Client: The target is a DUF4178 domain-containing protein from Chloroflexota, and the binder is a 66-residue minibinder.

Target sequence: MFRSLFGKRKRRSDPGQAPKDDSIRSAGVDDVVVIPGFSPTFEDAYFIVESKNRLESAFGKAYELIAVDGDRRVSIEWHDGAELLIVVTEHDDALGLSEVGLDERTLSEWDDNKSIENFVEYDGRKYFYRNSYEVLYYKDDVGAGEGFWLWDFGTEDGEHGLSAVKWEGRPFEAYISVTVSPHIVRVYGK

Starting binder: MVEIFRSVLEGMDLSEEEIDELVAKFEDFLEKNEPTLKNYGEFFQENPEINGLWNIFYRLLMQKMK

A model of the two together, with the target as the first chain:
Amino acid sequence: MFRSLFGKRKRRSDPGQAPKDDSIRSAGVDDVVVIPGFSPTFEDAYFIVESKNRLESAFGKAYELIAVDGDRRVSIEWHDGAELLIVVTEHDDALGLSEVGLDERTLSEWDDNKSIENFVEYDGRKYFYRNSYEVLYYKDDVGAGEGFWLWDFGTEDGEHGLSAVKWEGRPFEAYISVTVSPHIVRVYGK
Amino acid sequence: MVEIFRSVLEGMDLSEEEIDELVAKFEDFLEKNEPTLKNYGEFFQENPEINGLWNIFYRLLMQKMK
């Protein structure tokens, strides 16, 4: 393999639970993703991965971990590229469009004009339109994929995102995400 | 910032020549424009084949500037 310079960078034979590769890219089902200070009480969050899914669009690939720390279920996403961007979204707390100040007509208009000056305010933050397009979702990284339409929004500082999602036959859903620095995320094997 | 732009392009199914061409366009944009949110957005809109990457690009840029 031309890109592989040497063997494995880390060994699973270390005593006890050893960190996997420093990248979330290696995380799989039953692994633990630790995010310091991410819990509501500012304690470290320990997310046990339940599924790993692939998202594809005309613009590339991303992976999603559905993971749980107690009652808290999240989507941990990362874009498949040289630089690592990790965003965390509350998975079970979908909002309706009206709750975030949107409606279907507005989303259709913004998909047409694509103006990045379009924004909504939610919980004291302005979320500016970035783009909208179709995404294919591969549950458990297999199968034929299921399509949804995505409207991506972000704050000026890049720390928060808002996504509006439309699956065929289901109501629109909205989600809030937060950017997490890759260097603080740890992955531990089963 | 050019390295971040290149890195998001590497996630697409583009040839090295296509990536080099887009990077050159981005370098030219940076020489002629202030690096504002609006100007970045307009650059991506003028290059629709990569327009879906601009939110990823921008969030990465802001992350690196922290």

Structures and rankings here are all computed; no affinity is measured. The starting design is the first incumbent. What does L37R do, putting a positive side chain in place of a nonpolar one on the binder's helix 3?

Consultant: The mutant scores below the incumbent. The binder's Leu37 packs on the target's Glu156. Arg37 forms a salt bridge with that Glu156, packs on the target's Phe128 and hydrogen-bonds to the backbone of the target's Ile116. Elsewhere, though, the binder's Lys38 loses its salt bridge with the target's Glu117, and the binder's Met12 and Ser7 lose packing on the target's Phe59 and Glu83. Probably the new charge pairing doesn't repay those losses. The starting design stays.

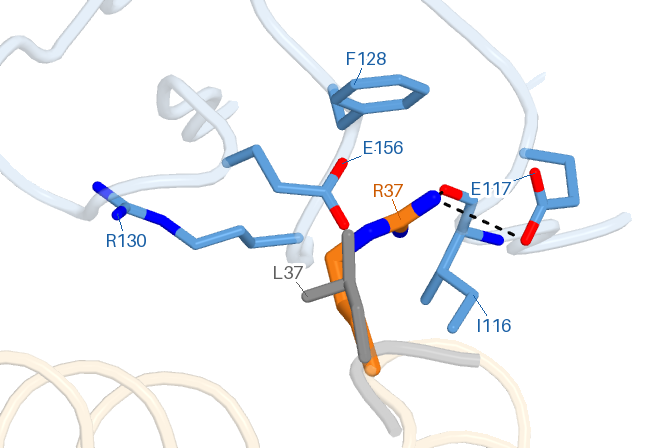
Close-up of L37R, with the old side chain gray, the new one orange and the target's Ile116, Glu117, Phe128, Arg130 and Glu156 blue. In every panel, a dashed line is a polar contact in that particular model; the text follows the consensus of the predictions, so the two can differ.

Client: Take L37R/Q45F/I56L, also built on the starting design. Q45F puts an aromatic ring on helix 3, and I56L swaps one nonpolar side chain for another on helix 4.

Consultant: The modelled interaction gets stronger. The binder's Gln45 makes one hydrogen bond, to the backbone of the target's Lys114. Phe45 gives that up and packs on a broad patch of the target: Lys114, Ser115, Ile116, Tyr129, Arg130 and Asn131. Leu56 keeps Ile56's packing on the target's His79 and Leu85, while Arg37 keeps its salt bridge with Glu156. The large aromatic surface of Phe45 plausibly helps, but Q45F and I56L are not separated, so neither can claim the gain. All three replacements carry forward.

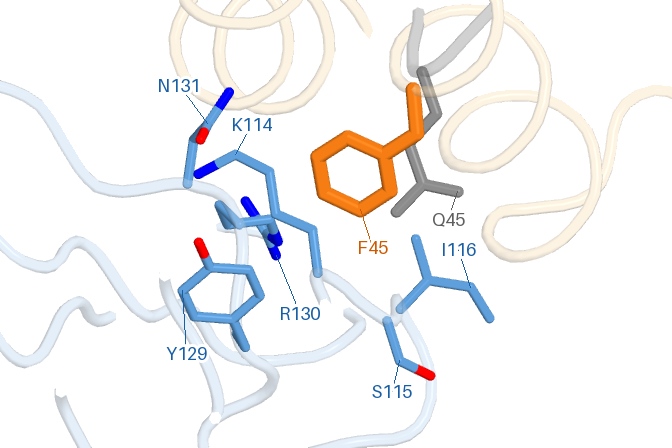
Close-up of Q45F, with the target's Lys114, Ser115, Ile116, Tyr129, Arg130 and Asn131.

Client: On that incumbent, how does M62K fare? It brings a positive charge to helix 4.

Consultant: This replacement is expected to enhance affinity. The binder's Met62 packs on the target's Asp157 and Gly158, and Lys62 packs on the same two residues. With the contacts unchanged, the likeliest difference is charge: a positive side chain should suit the neighborhood of an aspartate better than a neutral one, although the model shows no salt bridge. M62K joins the incumbent.

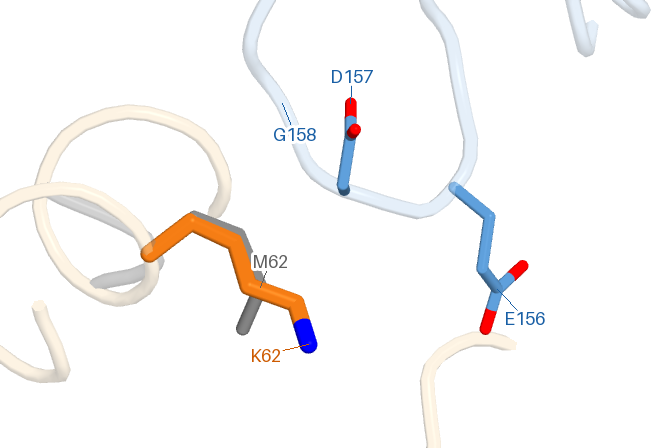
Close-up of M62K, with the target's Glu156, Asp157 and Gly158.

Client: And N55E, which places a negative charge in the middle of helix 4?

Consultant: It scores far below the incumbent. The binder's Asn55 packs on the target's Arg130 and hydrogen-bonds to it. Glu55 still packs on Arg130 and gains a hydrogen bond to the target's Tyr133, but it loses the one to Arg130 and sits close to the target's Asp152. Repulsion between those two negative charges is a likely part of the problem. The binder's Asn51 also loses its side-chain hydrogen bond to the target's Asn131. Asn55 stays.

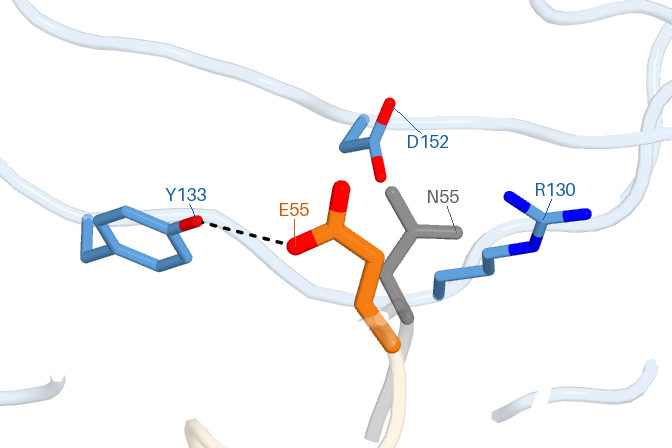
Close-up of N55E, with the target's Arg130, Tyr133 and Asp152.

Client: I50L looks conservative: one nonpolar side chain for another of the same size, in the loop before helix 4. What happens?

Consultant: The modelled interaction gets much weaker. The binder's Ile50 only grazes the target's Phe59, and Leu50 has no lasting contact with the target at all. Nearby, the binder's Met12 stops packing on Phe59, and the binder's Phe45 loses the target's Tyr129. Those are modest changes for so large a drop, and the contacts don't fully explain it. Ile50 is retained.

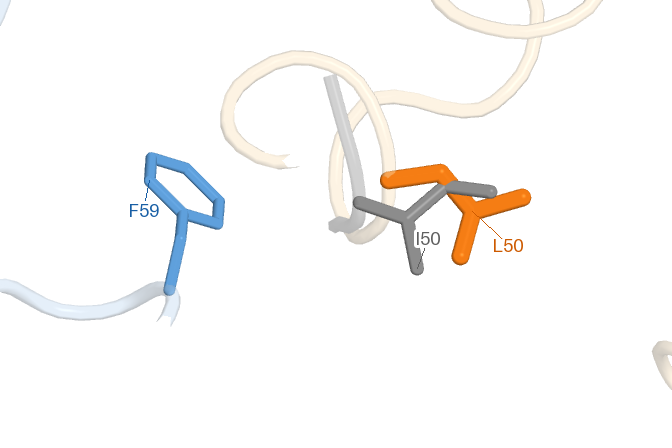
Close-up of I50L, with the target's Phe59.

Client: What about Y58L, which removes an aromatic ring and its hydroxyl from helix 4?

Consultant: Affinity is expected to fall sharply. The binder's Tyr58 packs on the target's Arg130 and Glu156 and hydrogen-bonds to the backbone of Glu156. Leu58 merely brushes Arg130. Leucine is smaller and cannot hydrogen-bond through its side chain, which probably accounts for much of the loss. The binder's Lys62 and Lys66 also give up packing on the target's Gly158 and Glu159. The incumbent keeps Tyr58.

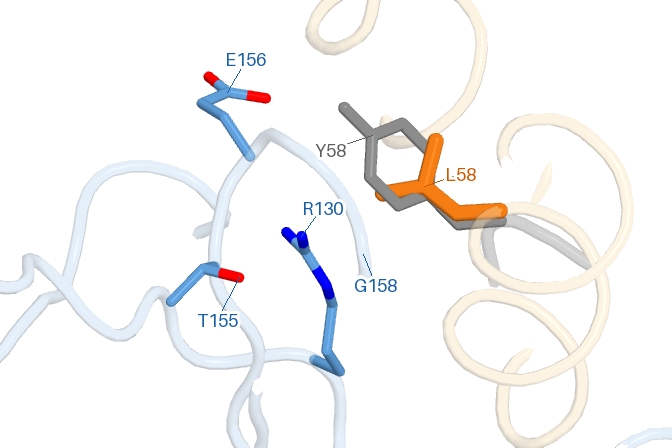
Close-up of Y58L, with the target's Arg130, Thr155, Glu156 and Gly158.

Client: Consider R37L/G41D/K62E. Two positive side chains go, and two negative ones arrive, on helices 3 and 4.

Consultant: This mutant scores far below the incumbent, and the model settles on no dependable placement for it, so its new contacts can't be read. In the incumbent, the binder's Arg37 forms salt bridges with the target's Glu117 and Glu156, Lys62 packs on the target's Asp157 and Gly158, and Gly41 just touches the target's Ile116. The combined shift toward negative charge probably suits this acidic stretch of the target badly. The trio doesn't show which replacement matters most, and none is adopted.

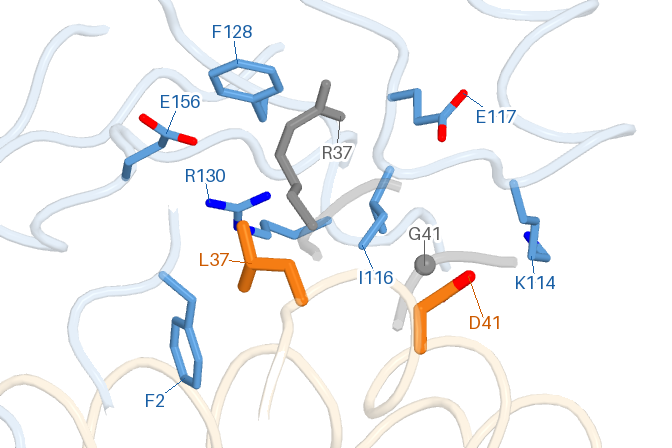
Close-up of R37L and G41D, with the target's Phe2, Lys114, Ile116, Glu117, Phe128, Arg130 and Glu156.

Client: L60V trims a nonpolar side chain on helix 4. How does it rank?

Consultant: Far below the incumbent. The binder's Leu60 packs on the target's Glu83 and Leu85; Val60 keeps Glu83 but loses Leu85. Valine's smaller side chain probably gives up useful nonpolar contact. The binder's Ser7 gains a hydrogen bond to Glu83, yet the binder's Phe45, Tyr58 and Lys62 each lose a packing contact, with the target's Tyr129, Glu156 and Gly158 respectively. Leu60 remains.

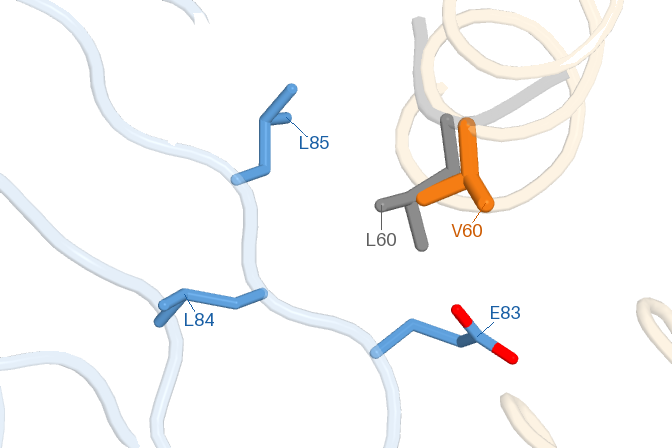
Close-up of L60V, with the target's Glu83, Leu84 and Leu85.

Client: L53E is more drastic, a negative charge for a nonpolar side chain near the start of helix 4. What follows?

Consultant: The modelled interaction is much weaker, and again there is no trustworthy placement to compare. What can be read is the incumbent, where the binder's Leu53 packs on the target's Phe59. A charged glutamate is a poor substitute for leucine against an aromatic ring, which is the probable reason. Leu53 stays in place.

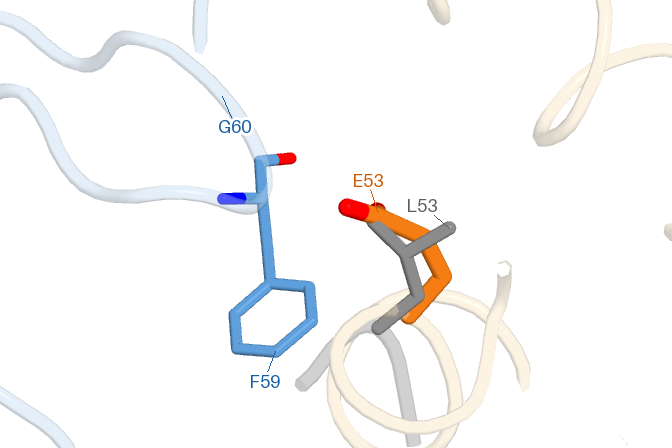
Close-up of L53E, with the target's Phe59 and Gly60.

Client: W54Y exchanges one aromatic side chain for a smaller one with a hydroxyl, also on helix 4. Where does it land?

Consultant: Above the incumbent. The binder's Trp54 packs on the target's Arg130, whereas Tyr54 packs on both Arg130 and the target's Ile116. The binder's Lys38 also gains packing on the target's Glu117. Tyrosine keeps an aromatic face for Arg130 and may simply fit this spot better at its smaller size. W54Y is carried forward.

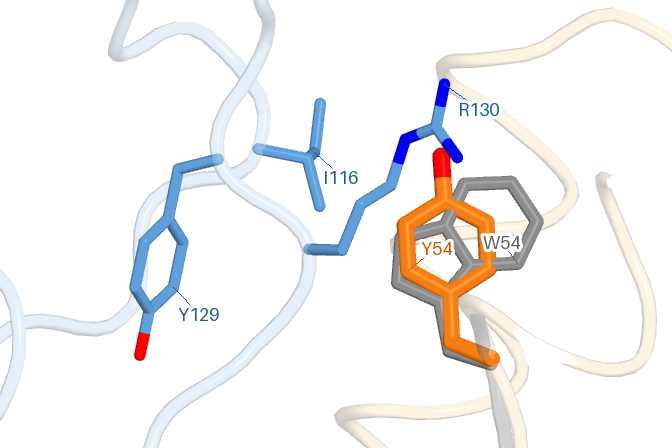
Close-up of W54Y, with the target's Ile116, Tyr129 and Arg130.

Client: With Tyr54 in place, what does R37L do on its own, returning position 37 to its original leucine?

Consultant: It is expected to reduce affinity. The binder's Arg37 forms salt bridges with the target's Glu117 and Glu156, packs on Phe128 and Glu156, and hydrogen-bonds to the backbone of Ile116. Leu37 barely reaches Glu156. Losing a positive charge between two glutamates is the likely cost. In the starting design, L37R alone also scores lower, so arginine's value here seems to depend on the other replacements. Arg37 stays.

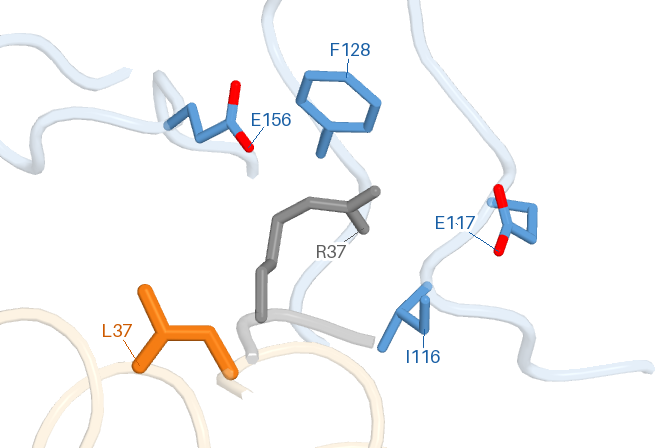
Close-up of R37L, with the target's Ile116, Glu117, Phe128 and Glu156.

Client: N33T/Y40F/Q63M touches a loop, helix 3 and helix 4 at once. What is the result?

Consultant: The mutant scores about level with the incumbent. The binder's positions 33 and 40 have no lasting contact with the target before or after. The binder's Gln63 packs on the target's Pro182 and hydrogen-bonds to the backbone of the target's Leu84; Met63 drops the hydrogen bond but packs on both Pro182 and the target's Thr179. That exchange may roughly balance. The incumbent is unchanged.

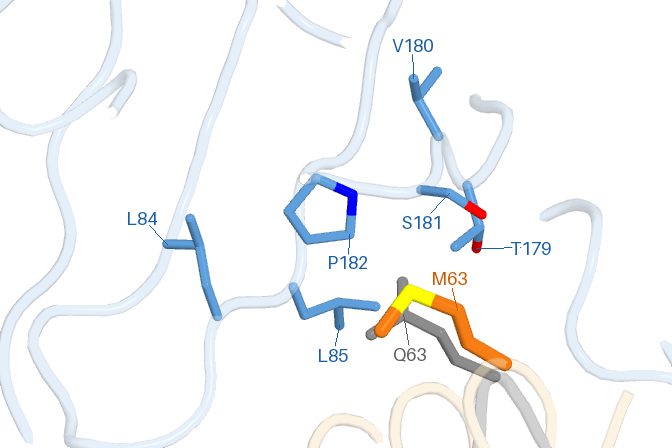
Close-up of Q63M, with the target's Leu84, Leu85, Thr179, Val180, Ser181 and Pro182.

Client: D20E lengthens an acidic side chain on helix 2. Does it register?

Consultant: Hardly: the modelled interaction is about as strong as before. Neither Asp20 nor Glu20 has a lasting contact with the target, and the replacement preserves the charge. The one listed difference is that the binder's Arg59 no longer packs on the target's Val87. Asp20 is kept.

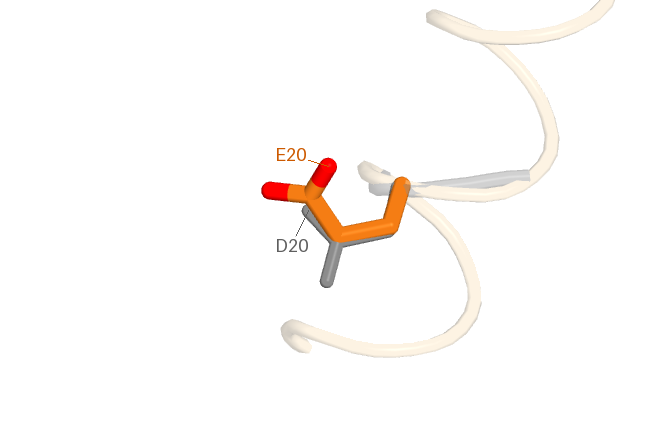
Close-up of D20E, with no target residue close enough to be drawn.

Client: How about N33T by itself, in the loop before helix 3?

Consultant: It scores on a par with the incumbent. Position 33 sits away from the target with either side chain, which fits the flat result. Here too, the binder's Arg59 loses its packing on the target's Val87, without a clear effect on the ranking. Asn33 remains.

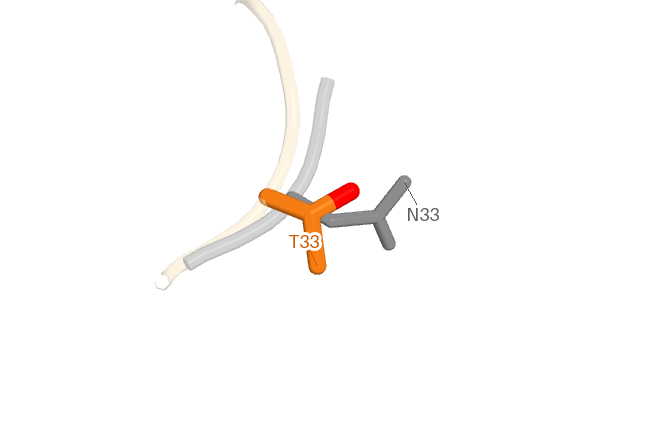
Close-up of N33T, with no target residue close enough to be drawn.

Client: E10L/F45M/G52Y changes helix 1, helix 3 and helix 4 together. What does that do?

Consultant: It is expected to reduce affinity greatly. The binder's Phe45 packs on the target's Lys114, Ile116, Tyr129 and Asn131, while Met45 keeps only Ile116. Tyr52 gains packing on the target's Ala58 and Phe59 and a hydrogen bond to Ala58's backbone. Leu10, like Glu10, only skims the target's Ala82. The binder's Asn55 also loses its hydrogen bond to the target's Arg130. Losing the aromatic ring at 45 is a plausible contributor, but the three replacements aren't separated. None is kept.

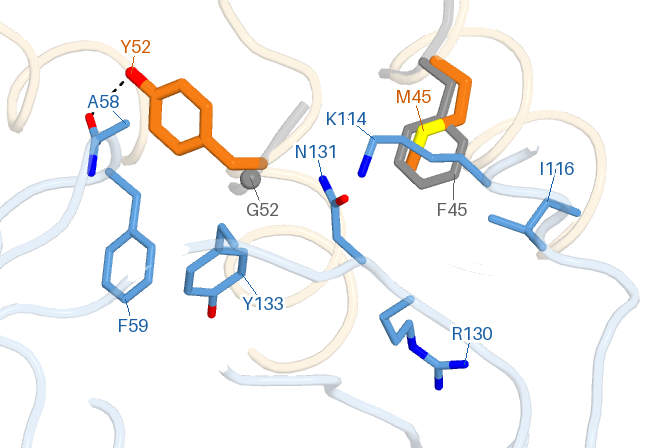
Close-up of F45M and G52Y, with the target's Ala58, Phe59, Lys114, Ile116, Arg130, Asn131 and Tyr133.

Client: And Q63M alone, polar to nonpolar on helix 4?

Consultant: It neither gains nor loses noticeably against the incumbent. As in the triple mutant, Met63 gives up Gln63's hydrogen bond to the backbone of the target's Leu84 and adds packing on Thr179 to that on Pro182. One contact probably offsets the other. Gln63 stays.

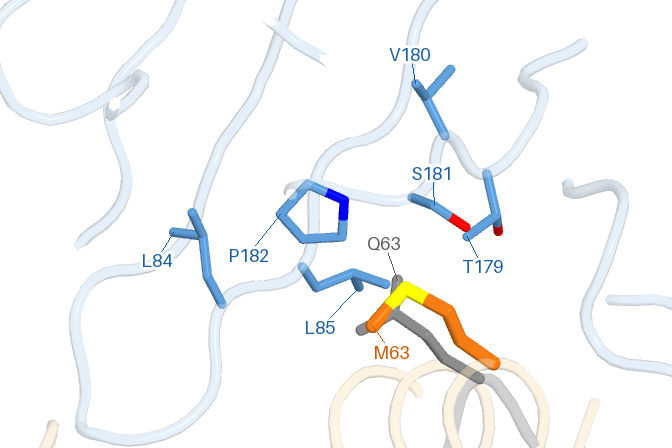
Close-up of Q63M, with the target's Leu84, Leu85, Thr179, Val180, Ser181 and Pro182.

Client: Which design is the overall best, and what does it teach about this target?

Consultant: It is the starting design with L37R/Q45F/I56L/M62K/W54Y, and it scores far above the start.

Final binder: MVEIFRSVLEGMDLSEEEIDELVAKFEDFLEKNEPTRKNYGEFFFENPEINGLYNLFYRLLKQKMK

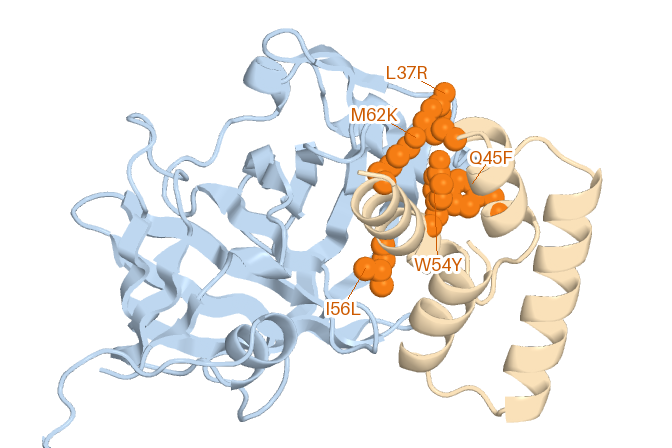
The whole final complex, with the target pale blue, the binder pale orange and the side chains that differ from the start shown as orange spheres.

Consultant: The predictions favor a binder whose helix 4 carries most of the interface, with helix 3 supporting it. On helix 4, leucine suits positions 53 and 60, which face the target's Phe59 and its Glu83 and Leu85; a charge at 53 or a smaller side chain at 60 costs a great deal. Tyrosine is favored at 58, and at 54 it ranks above tryptophan, both beside the target's Arg130. Asparagine suits 55, where glutamate meets Asp152.

Positive side chains fit the target's acidic stretch. Lysine at 62 ranks above methionine near Asp157. Arginine at 37 pairs with Glu117 and Glu156, and is favored in the improved design though not alone in the starting one. Phenylalanine at 45 looks useful for its broad packing, but it is only ever tested alongside other replacements, as is leucine at 56.

Isoleucine at 50 is best left alone, even though its contacts don't say why. Positions 20 and 33, away from the target, tolerate the replacements tried, and 63 accepts glutamine or methionine. Above all, the predictions advise against negative charge at 53 and 55, and caution against it around 41 and 62, where it is tried only in combination.